# Fitting a minibinder to a tetratricopeptide repeat protein

The surface covered by the binder was a largely helical face of a tetratricopeptide repeat group 5 domain-containing protein from Bacillales. It offered a long stretch of nonpolar side chains, interrupted by polar and charged groups. Every structure and every effect on binding described here was computed, and none was measured.

Target sequence: MNTKSNFRERLNKAIALREDGRAKQDMAILKEARDLLLNMSKDHPDNAEINYQIGIAYDNSGLNNKAIPYYVKSIDQGLSGSDLQRCLFGLKACSAPLSIRIFACGGFST

Starting binder, 76 residues: DEEKEEEIEELEETIETLTEMLKEDVHNPDVRELLEAFIEALKAWIEAVKNGKIDEVIELWEEIFEKIMKRSFQPD

In silico complex, binder last:
């Protein structure tokens, strides 16, 4: 086994835990995933993907103001591809007032 | 109204965060342009909340976002 697979394995585990917390709407699981990602970021401060995942973890917990700087940092660090597109939509949503976010979820069309 | 004041305060906190990042943390010109556009939109949103004209700002918000996405994703 090489050390690169250990890094990816740690990150994938943290991502899966965050997704589980989101699906269950479980704030304690979301916090656990966020803490794992924050610990990883100490070893990899310039990693765009880790910062993106921290942003999502805050976003999933409804902590929009805390998510914003992580989303921005990940984009500045060169986040790319479909992650960049998702991150930009996340940043737009987190930056919007609550009234826009509620309206988008319950949009009216007849 | 206290709920409108709380929404304005949240928007002002977001503007402050983005402004501080522009000063110290963000150097990529495409990302700087993105943040400047968001700050302008948030400021317009605050004025709309104060004046009760939110519908006008919704259209502006969507237009600014589409321009940012188009410019930020263009290869150069």
């Amino acid at each position: 086994m090489n050390t690169k697979s250990n890094f990816r394995e740690r990150l994938n585990k943290a991502i899966a835990l965050r997704e589980d917390g989101r699906a269950k709407q479980d704030m304690a699981i979301l916090k656990e995933a966020r803490d794992l990602l924050l610990n990883m970021s100490k070893d990899h401060p310039d990693n765009a993907e880790i910062n993106y995942q921290i942003g999502i973890a805050y976003d999933n917990s409804g902590l929009n103001n805390k998510a914003i700087p992580y989303y921005v940092k990940s984009i500045d660090q060169g986040l790319s591809g479909s992650d960049l597109q998702r991150c930009l939509f996340g940043l737009k949503a987190c930056s919007a007032p609550l009234s826009i976010r509620i309206f988008a979820c319950g949009g009216f069309s007849t | 109204d206290e709920e409108k004041e709380e929404e304005i305060e949240e928007l002002e906190e977001t503007i402050e965060t983005l402004t501080e990042m522009l000063k110290e943390d963000v150097h990529n010109p495409d990302v700087r342009e993105l943040l400047e556009a968001f700050i302008e939109a948030l400021k317009a949103w605050i004025e709309a909340v104060k004046n009760g004209k939110i519908d006008e700002v919704i259209e502006l918000w969507e237009e600014i976002f589409e321009k940012i996405m188009k410019r930020s994703f263009q290869p150069d």

The binder's first helix ran from target Pro97 and Ser99, past Asn65 and Ile68, to Val72. Its second helix ran back from target Asp76, over Leu91 and Ser95, to Ile100, and its third covered target Leu88, Phe89 and Lys92. Each trial was built on, and compared with, the best design so far, called the current lead.

## 1. Position 18

Tyrosine in place of Leu18, in the binder's first helix, strengthened the modelled interaction and was carried forward. Leucine had rested against target Ile68. Tyrosine kept that contact, reached target Val72 and Leu91, and formed a hydrogen bond with Ser95. A ring tipped with a hydroxyl probably suited this site because it could span nonpolar surface and still meet a polar partner.

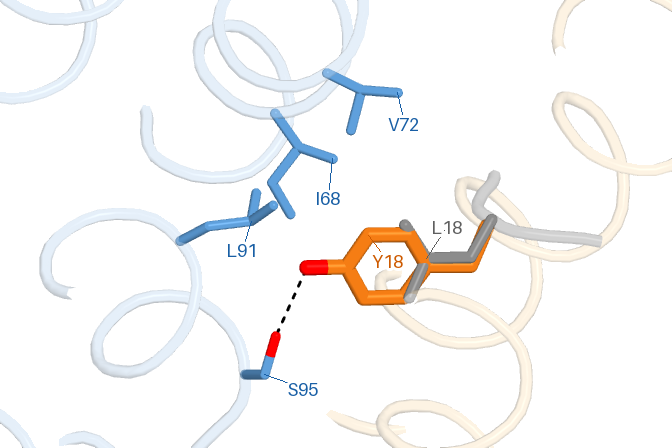
Tyrosine (orange, new) in place of binder Leu18 (gray, old), with target Ile68, Val72, Leu91 and Ser95 in blue. These views use one predicted model apiece and draw its polar contacts as dashes; the discussion ignores those that don't recur across predictions.

## 2. Position 66

Asparagine in place of Glu66 left predicted binding about the same, so the current lead stood. Neither side chain at this third-helix position engaged the target steadily, which may be why removing the charge mattered little. Elsewhere, binder Phe73 lost touch with target Ile75.

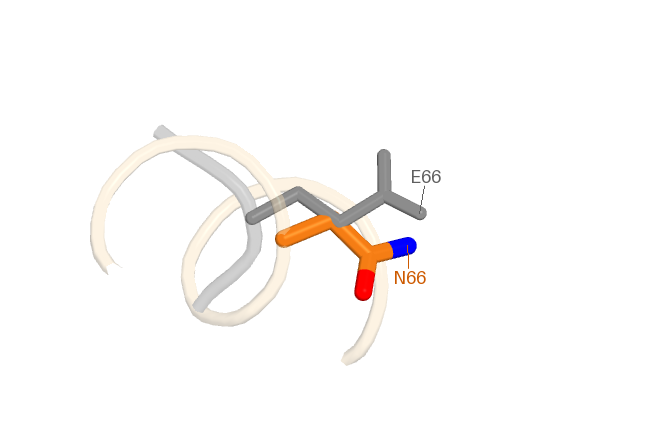
Asparagine in place of binder Glu66, with no target residue near enough to draw.

## 3. Position 38

Tryptophan in place of Phe38 brought a predicted loss and was dropped. From the second helix, phenylalanine had lain against target Leu91 and Ser95. Tryptophan kept Leu91 but exchanged Ser95 for Lys92, suggesting that the larger ring could not settle into the same space.

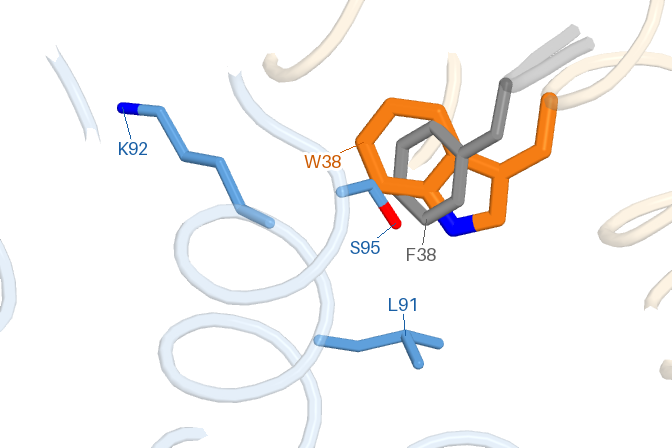
Tryptophan in place of binder Phe38, beside target Leu91, Lys92 and Ser95.

## 4. Positions 17 and 73

With serine in place of Thr17 and leucine in place of Phe73, the design was predicted to bind worse and was set aside. Thr17, in the first helix, had covered target Ile68 and Pro69, whereas serine only grazed Ile68. The loop residue Phe73 had met target Ile75 and Leu88, whereas leucine merely brushed Leu84. Both substitutions removed nonpolar surface, and either could have been responsible.

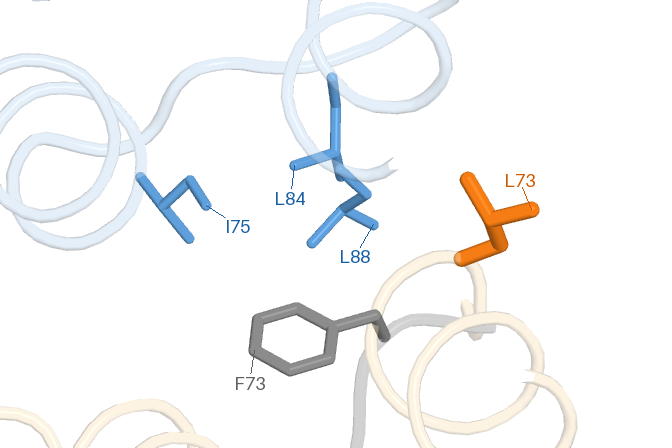
Leucine in place of binder Phe73, with target Ile75, Leu84 and Leu88.

## 5. Positions 45 and 58

Phenylalanine in place of both Trp45 and Ile58 made no clear difference to the modelled interaction, and neither was kept. Shrinking the second-helix tryptophan gave up its contacts with target Ala96, Pro97 and Ile100. On the third helix, position 58 traded target Ile100 for Phe103 and Ala104. The new packing may have offset what was lost.

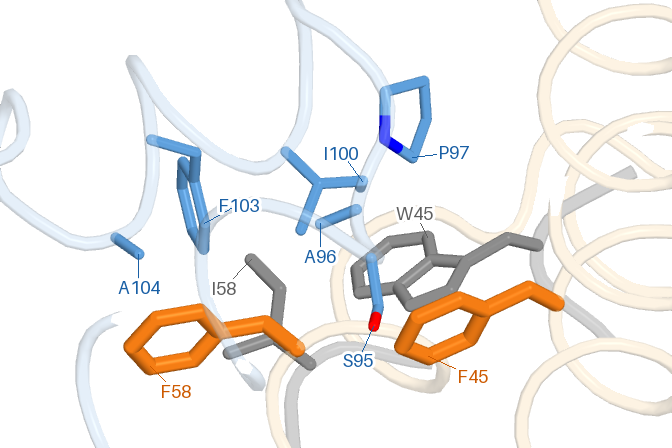
Phenylalanine in place of binder Trp45 and Ile58, with target Ser95, Ala96, Pro97, Ile100, Phe103 and Ala104.

## 6. Position 11

Histidine in place of Leu11 caused a large predicted loss, leaving the current lead unchanged. This first-helix leucine had sat against target Pro97, while histidine made only glancing contact with Ala96, Pro97 and Leu98. Proline presents a small hydrocarbon ring, which a branched nonpolar side chain probably covered better than a polar imidazole could.

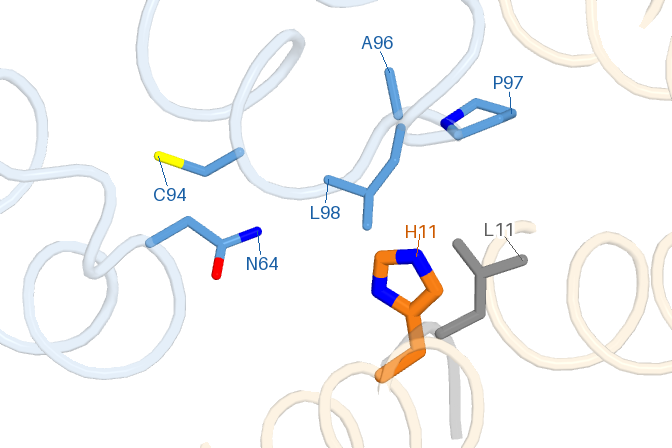
Histidine in place of binder Leu11, near target Asn64, Cys94, Ala96, Pro97 and Leu98.

## 7. Position 73

Tyrosine in place of Phe73 was predicted to bind about equally well and was not adopted. The loop residue lost its hold on target Ile75 and Leu88, while binder Met69 picked up target Gln85. Either the ring's contacts were dispensable or the new one compensated for them.

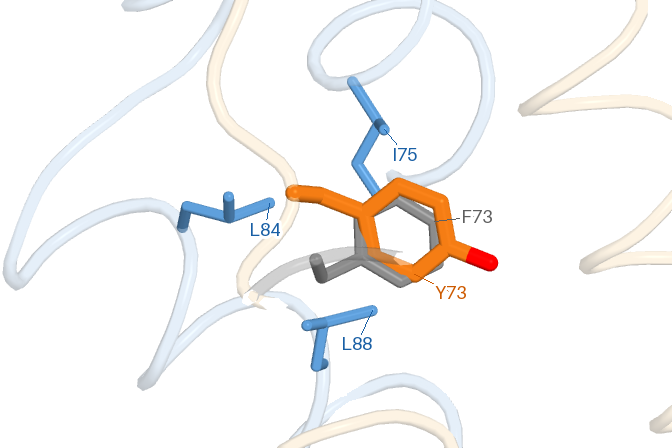
Tyrosine in place of binder Phe73, with target Ile75, Leu84 and Leu88.

## 8. Positions 31 and 65

Isoleucine in place of both Val31 and Phe65 weakened the modelled interaction, and the pair was discarded. Position 31, in the second helix, kept target Ile75 but lost Asp76. On the third helix, Phe65 had spanned target Leu88, Phe89 and Lys92, of which isoleucine reached only Lys92. Uncovering that hydrophobic patch was a plausible cause, although this trial could not separate the substitutions.

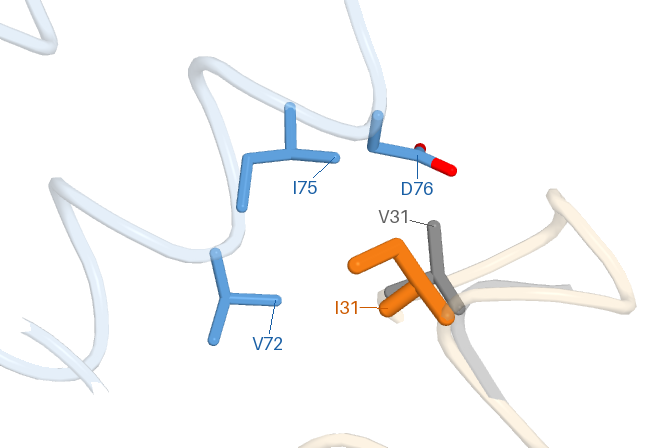
Isoleucine in place of binder Val31, beside target Val72, Ile75 and Asp76.

## 9. Positions 17 and 18

Serine in place of Thr17 and tryptophan in place of Tyr18 made the modelled interaction far weaker and were rejected. In the current lead, these residues together covered target Ile68, Pro69, Val72 and Leu91, with tyrosine hydrogen-bonded to Ser95. The variant could not be placed reliably on the target, so its contacts were unknown. Losing threonine's methyl group or tyrosine's hydroxyl, or crowding by the indole, might have contributed.

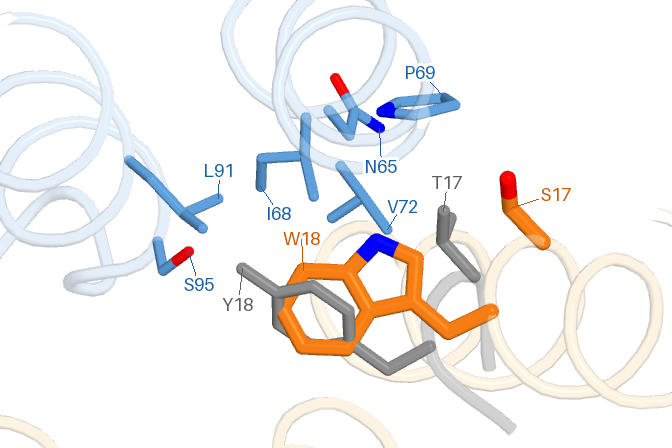
Serine in place of binder Thr17 and tryptophan in place of Tyr18, with target Asn65, Ile68, Pro69, Val72, Leu91 and Ser95.

## 10. Positions 54 and 61

Tryptophan in place of Ile54 and isoleucine in place of Trp61 gave a predicted gain, and both entered the current lead. Ile54 had touched target Ile100, and tryptophan extended that contact to Pro97. Position 61 gave up its packing against target Lys92, and binder Ile58 and Phe73 also shed contacts. In effect, a large ring moved along the third helix, perhaps to a more useful nonpolar site, but neither substitution was tested alone.

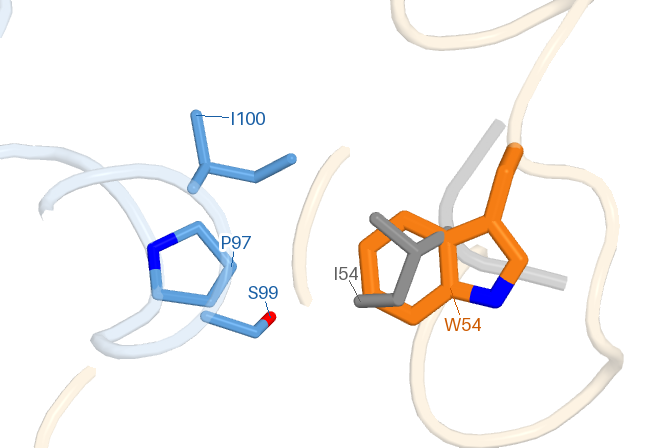
Tryptophan in place of binder Ile54, with target Pro97, Ser99 and Ile100.

## 11. Positions 62 and 69

With glutamine in place of Glu62 and leucine in place of Met69, the design was predicted to bind far worse and was not retained. On the third helix, Glu62 had formed a salt bridge with target Lys92, and Met69 had lain along target Gln85 and Leu88. No trustworthy arrangement of the new complex emerged. Neutral glutamine cannot form an ion pair, and leucine lacks methionine's flexible reach, so either could have mattered.

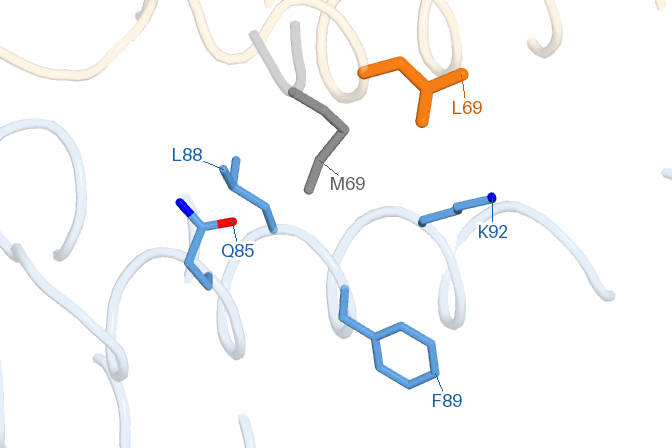
Leucine in place of binder Met69, with target Gln85, Leu88, Phe89 and Lys92.

## 12. Positions 65 and 68

Glutamine in place of Phe65 and glutamate in place of the binder's Ile68 produced a predicted loss, so the current lead stayed. Glutamine abandoned target Leu88 and Phe89 and only skimmed Lys92 and Ser95, while glutamate lost isoleucine's contact with Leu88. The salt bridge to target Lys92 shifted from binder Glu62 to Glu66. Polar side chains appeared to be poor cover for this hydrophobic patch.

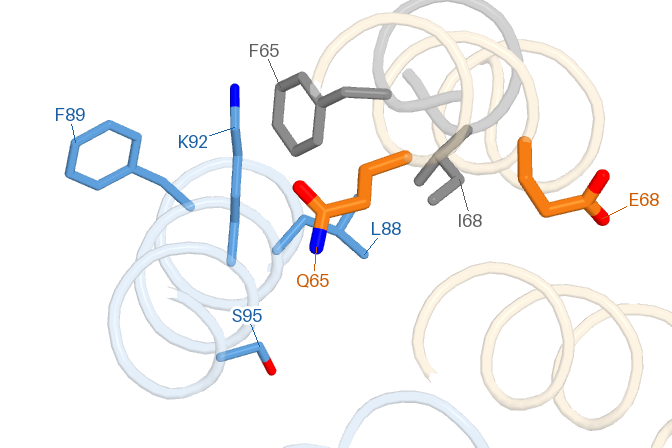
Glutamine in place of binder Phe65 and glutamate in place of binder Ile68, with target Leu88, Phe89, Lys92 and Ser95.

## 13. Position 31

Isoleucine in place of Val31, this time alone, made the modelled interaction stronger and was kept. In the current lead, valine had touched only target Asp76, and the longer isoleucine also reached Ile75, probably filling a small gap. Binder Leu11 gained target Ala96, and binder Phe73 regained Ile75. The result pointed to position 65 as the likelier source of the loss in trial 8, although the surrounding design had since changed.

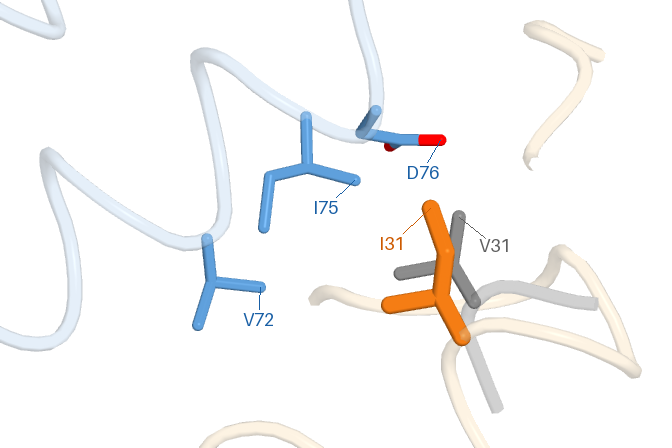
Isoleucine in place of binder Val31, with target Val72, Ile75 and Asp76.

## 14. Position 57

Alanine in place of Val57 left the modelled interaction essentially unchanged and was not taken forward. Neither residue at this third-helix position had a lasting partner on the target. Binder Phe38 slipped off target Ser95 without evident cost.

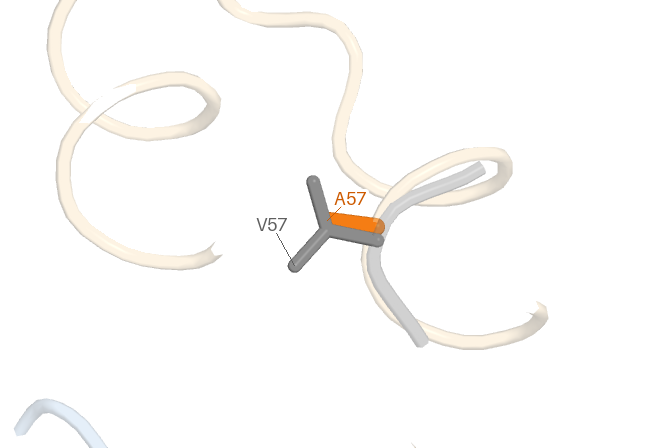
Alanine in place of binder Val57, with no target residue close enough to show.

## 15. Positions 28 and 65

Arginine in place of Asn28 and leucine in place of Phe65 led to a large predicted loss and were dropped. The loop asparagine had lightly touched target Asp76, and arginine found no stable partner, though binder His27 gained a hydrogen bond to Asp76. Leucine kept target Lys92 but lost Leu88 and Phe89, as isoleucine and glutamine had, again suggesting a need for the aromatic ring. Among other shifts, binder Trp45 lost its hydrogen bond to the backbone of target Ser95.

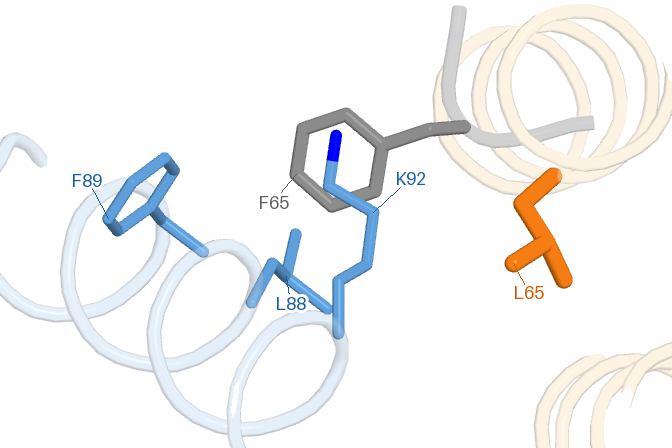
Leucine in place of binder Phe65, beside target Leu88, Phe89 and Lys92.

## 16. Position 7

Threonine in place of Glu7 greatly weakened the modelled interaction, and the current lead was retained. From the first helix, glutamate had leaned on target Pro97 and hydrogen-bonded to both the backbone and side chain of Ser99. The variant's position on the target was too uncertain to interpret. Short, neutral threonine presumably could not reproduce the carboxylate's reach or bonding.

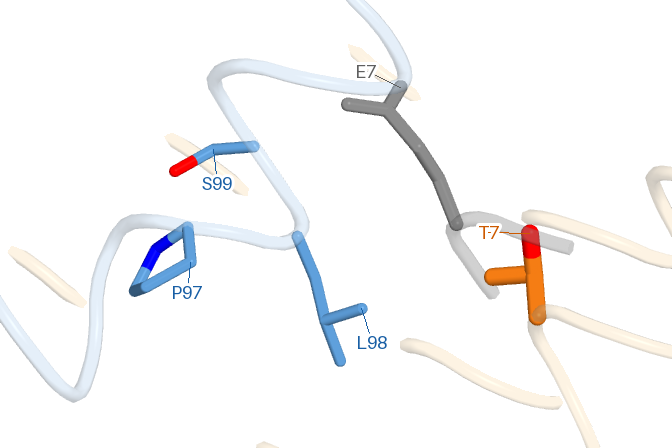
Threonine in place of binder Glu7, with target Pro97, Leu98 and Ser99.

## 17. Positions 25 and 28

With phenylalanine in place of Asp25 and arginine in place of Asn28, the design was predicted to bind better, and both were kept. Asp25 had made no steady contact, whereas phenylalanine settled against target Val72 and Asp76. Arginine replaced asparagine's faint touch with a salt bridge to target Asp76 and a hydrogen bond to its backbone. The loop thus gained nonpolar cover and became more positive beside an acidic residue. Both effects may have helped, but their shares were unresolved.

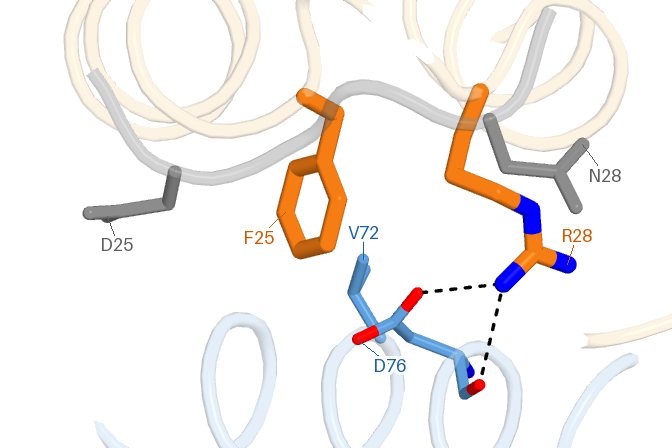
Phenylalanine in place of binder Asp25 and arginine in place of Asn28, with target Val72 and Asp76 and the old binder overlaid on the new pose.

## The resulting design

The best design came from trial 17. It was predicted to bind far better than the start, with a confidently modelled interface, and carried the new residues Tyr18, Phe25, Arg28, Ile31, Trp54 and Ile61.

Final sequence: DEEKEEEIEELEETIETYTEMLKEFVHRPDIRELLEAFIEALKAWIEAVKNGKWDEVIELIEEIFEKIMKRSFQPD

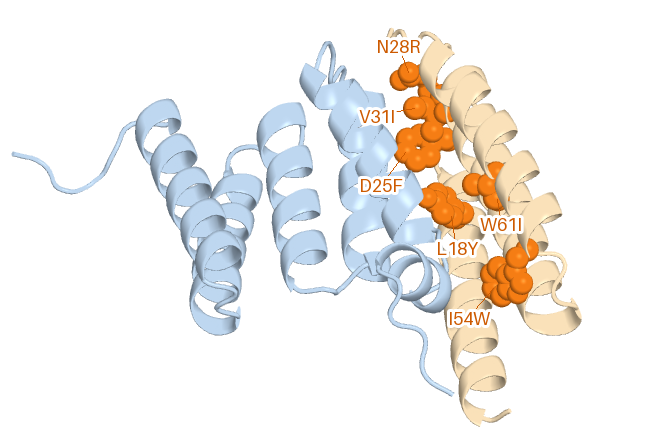
The whole final complex, with the target pale blue, the binder pale orange and side chains that differ from the start as orange spheres.

## What this target wants from a binder

Around target Pro97, the predictions favored glutamate at binder position 7 to hydrogen-bond with target Ser99, and a nonpolar leucine at 11. Tryptophan at 54, introduced with isoleucine at 61, added cover over target Pro97 while keeping Ile100.

In the middle, they favored tyrosine at binder position 18, joining nonpolar packing to a hydrogen bond with target Ser95, and phenylalanine at 38. Paired substitutions also supported keeping binder Thr17 against target Ile68 and Pro69, binder Phe65, Ile68 and Met69 over the target's Leu88 and Phe89 patch, and binder Glu62 opposite target Lys92.

Near target Ile75 and Asp76, they favored isoleucine at binder position 31, and an aromatic residue at 25 together with arginine at 28.

The changes to avoid, according to the predictions, were polar groups over hydrophobic patches, a short neutral residue at 7, tryptophan at 38 and probably at 18, and probably any loss of the ring at 65. Substitutions at 57 and 66, which lacked steady target contacts, offered no predicted gain.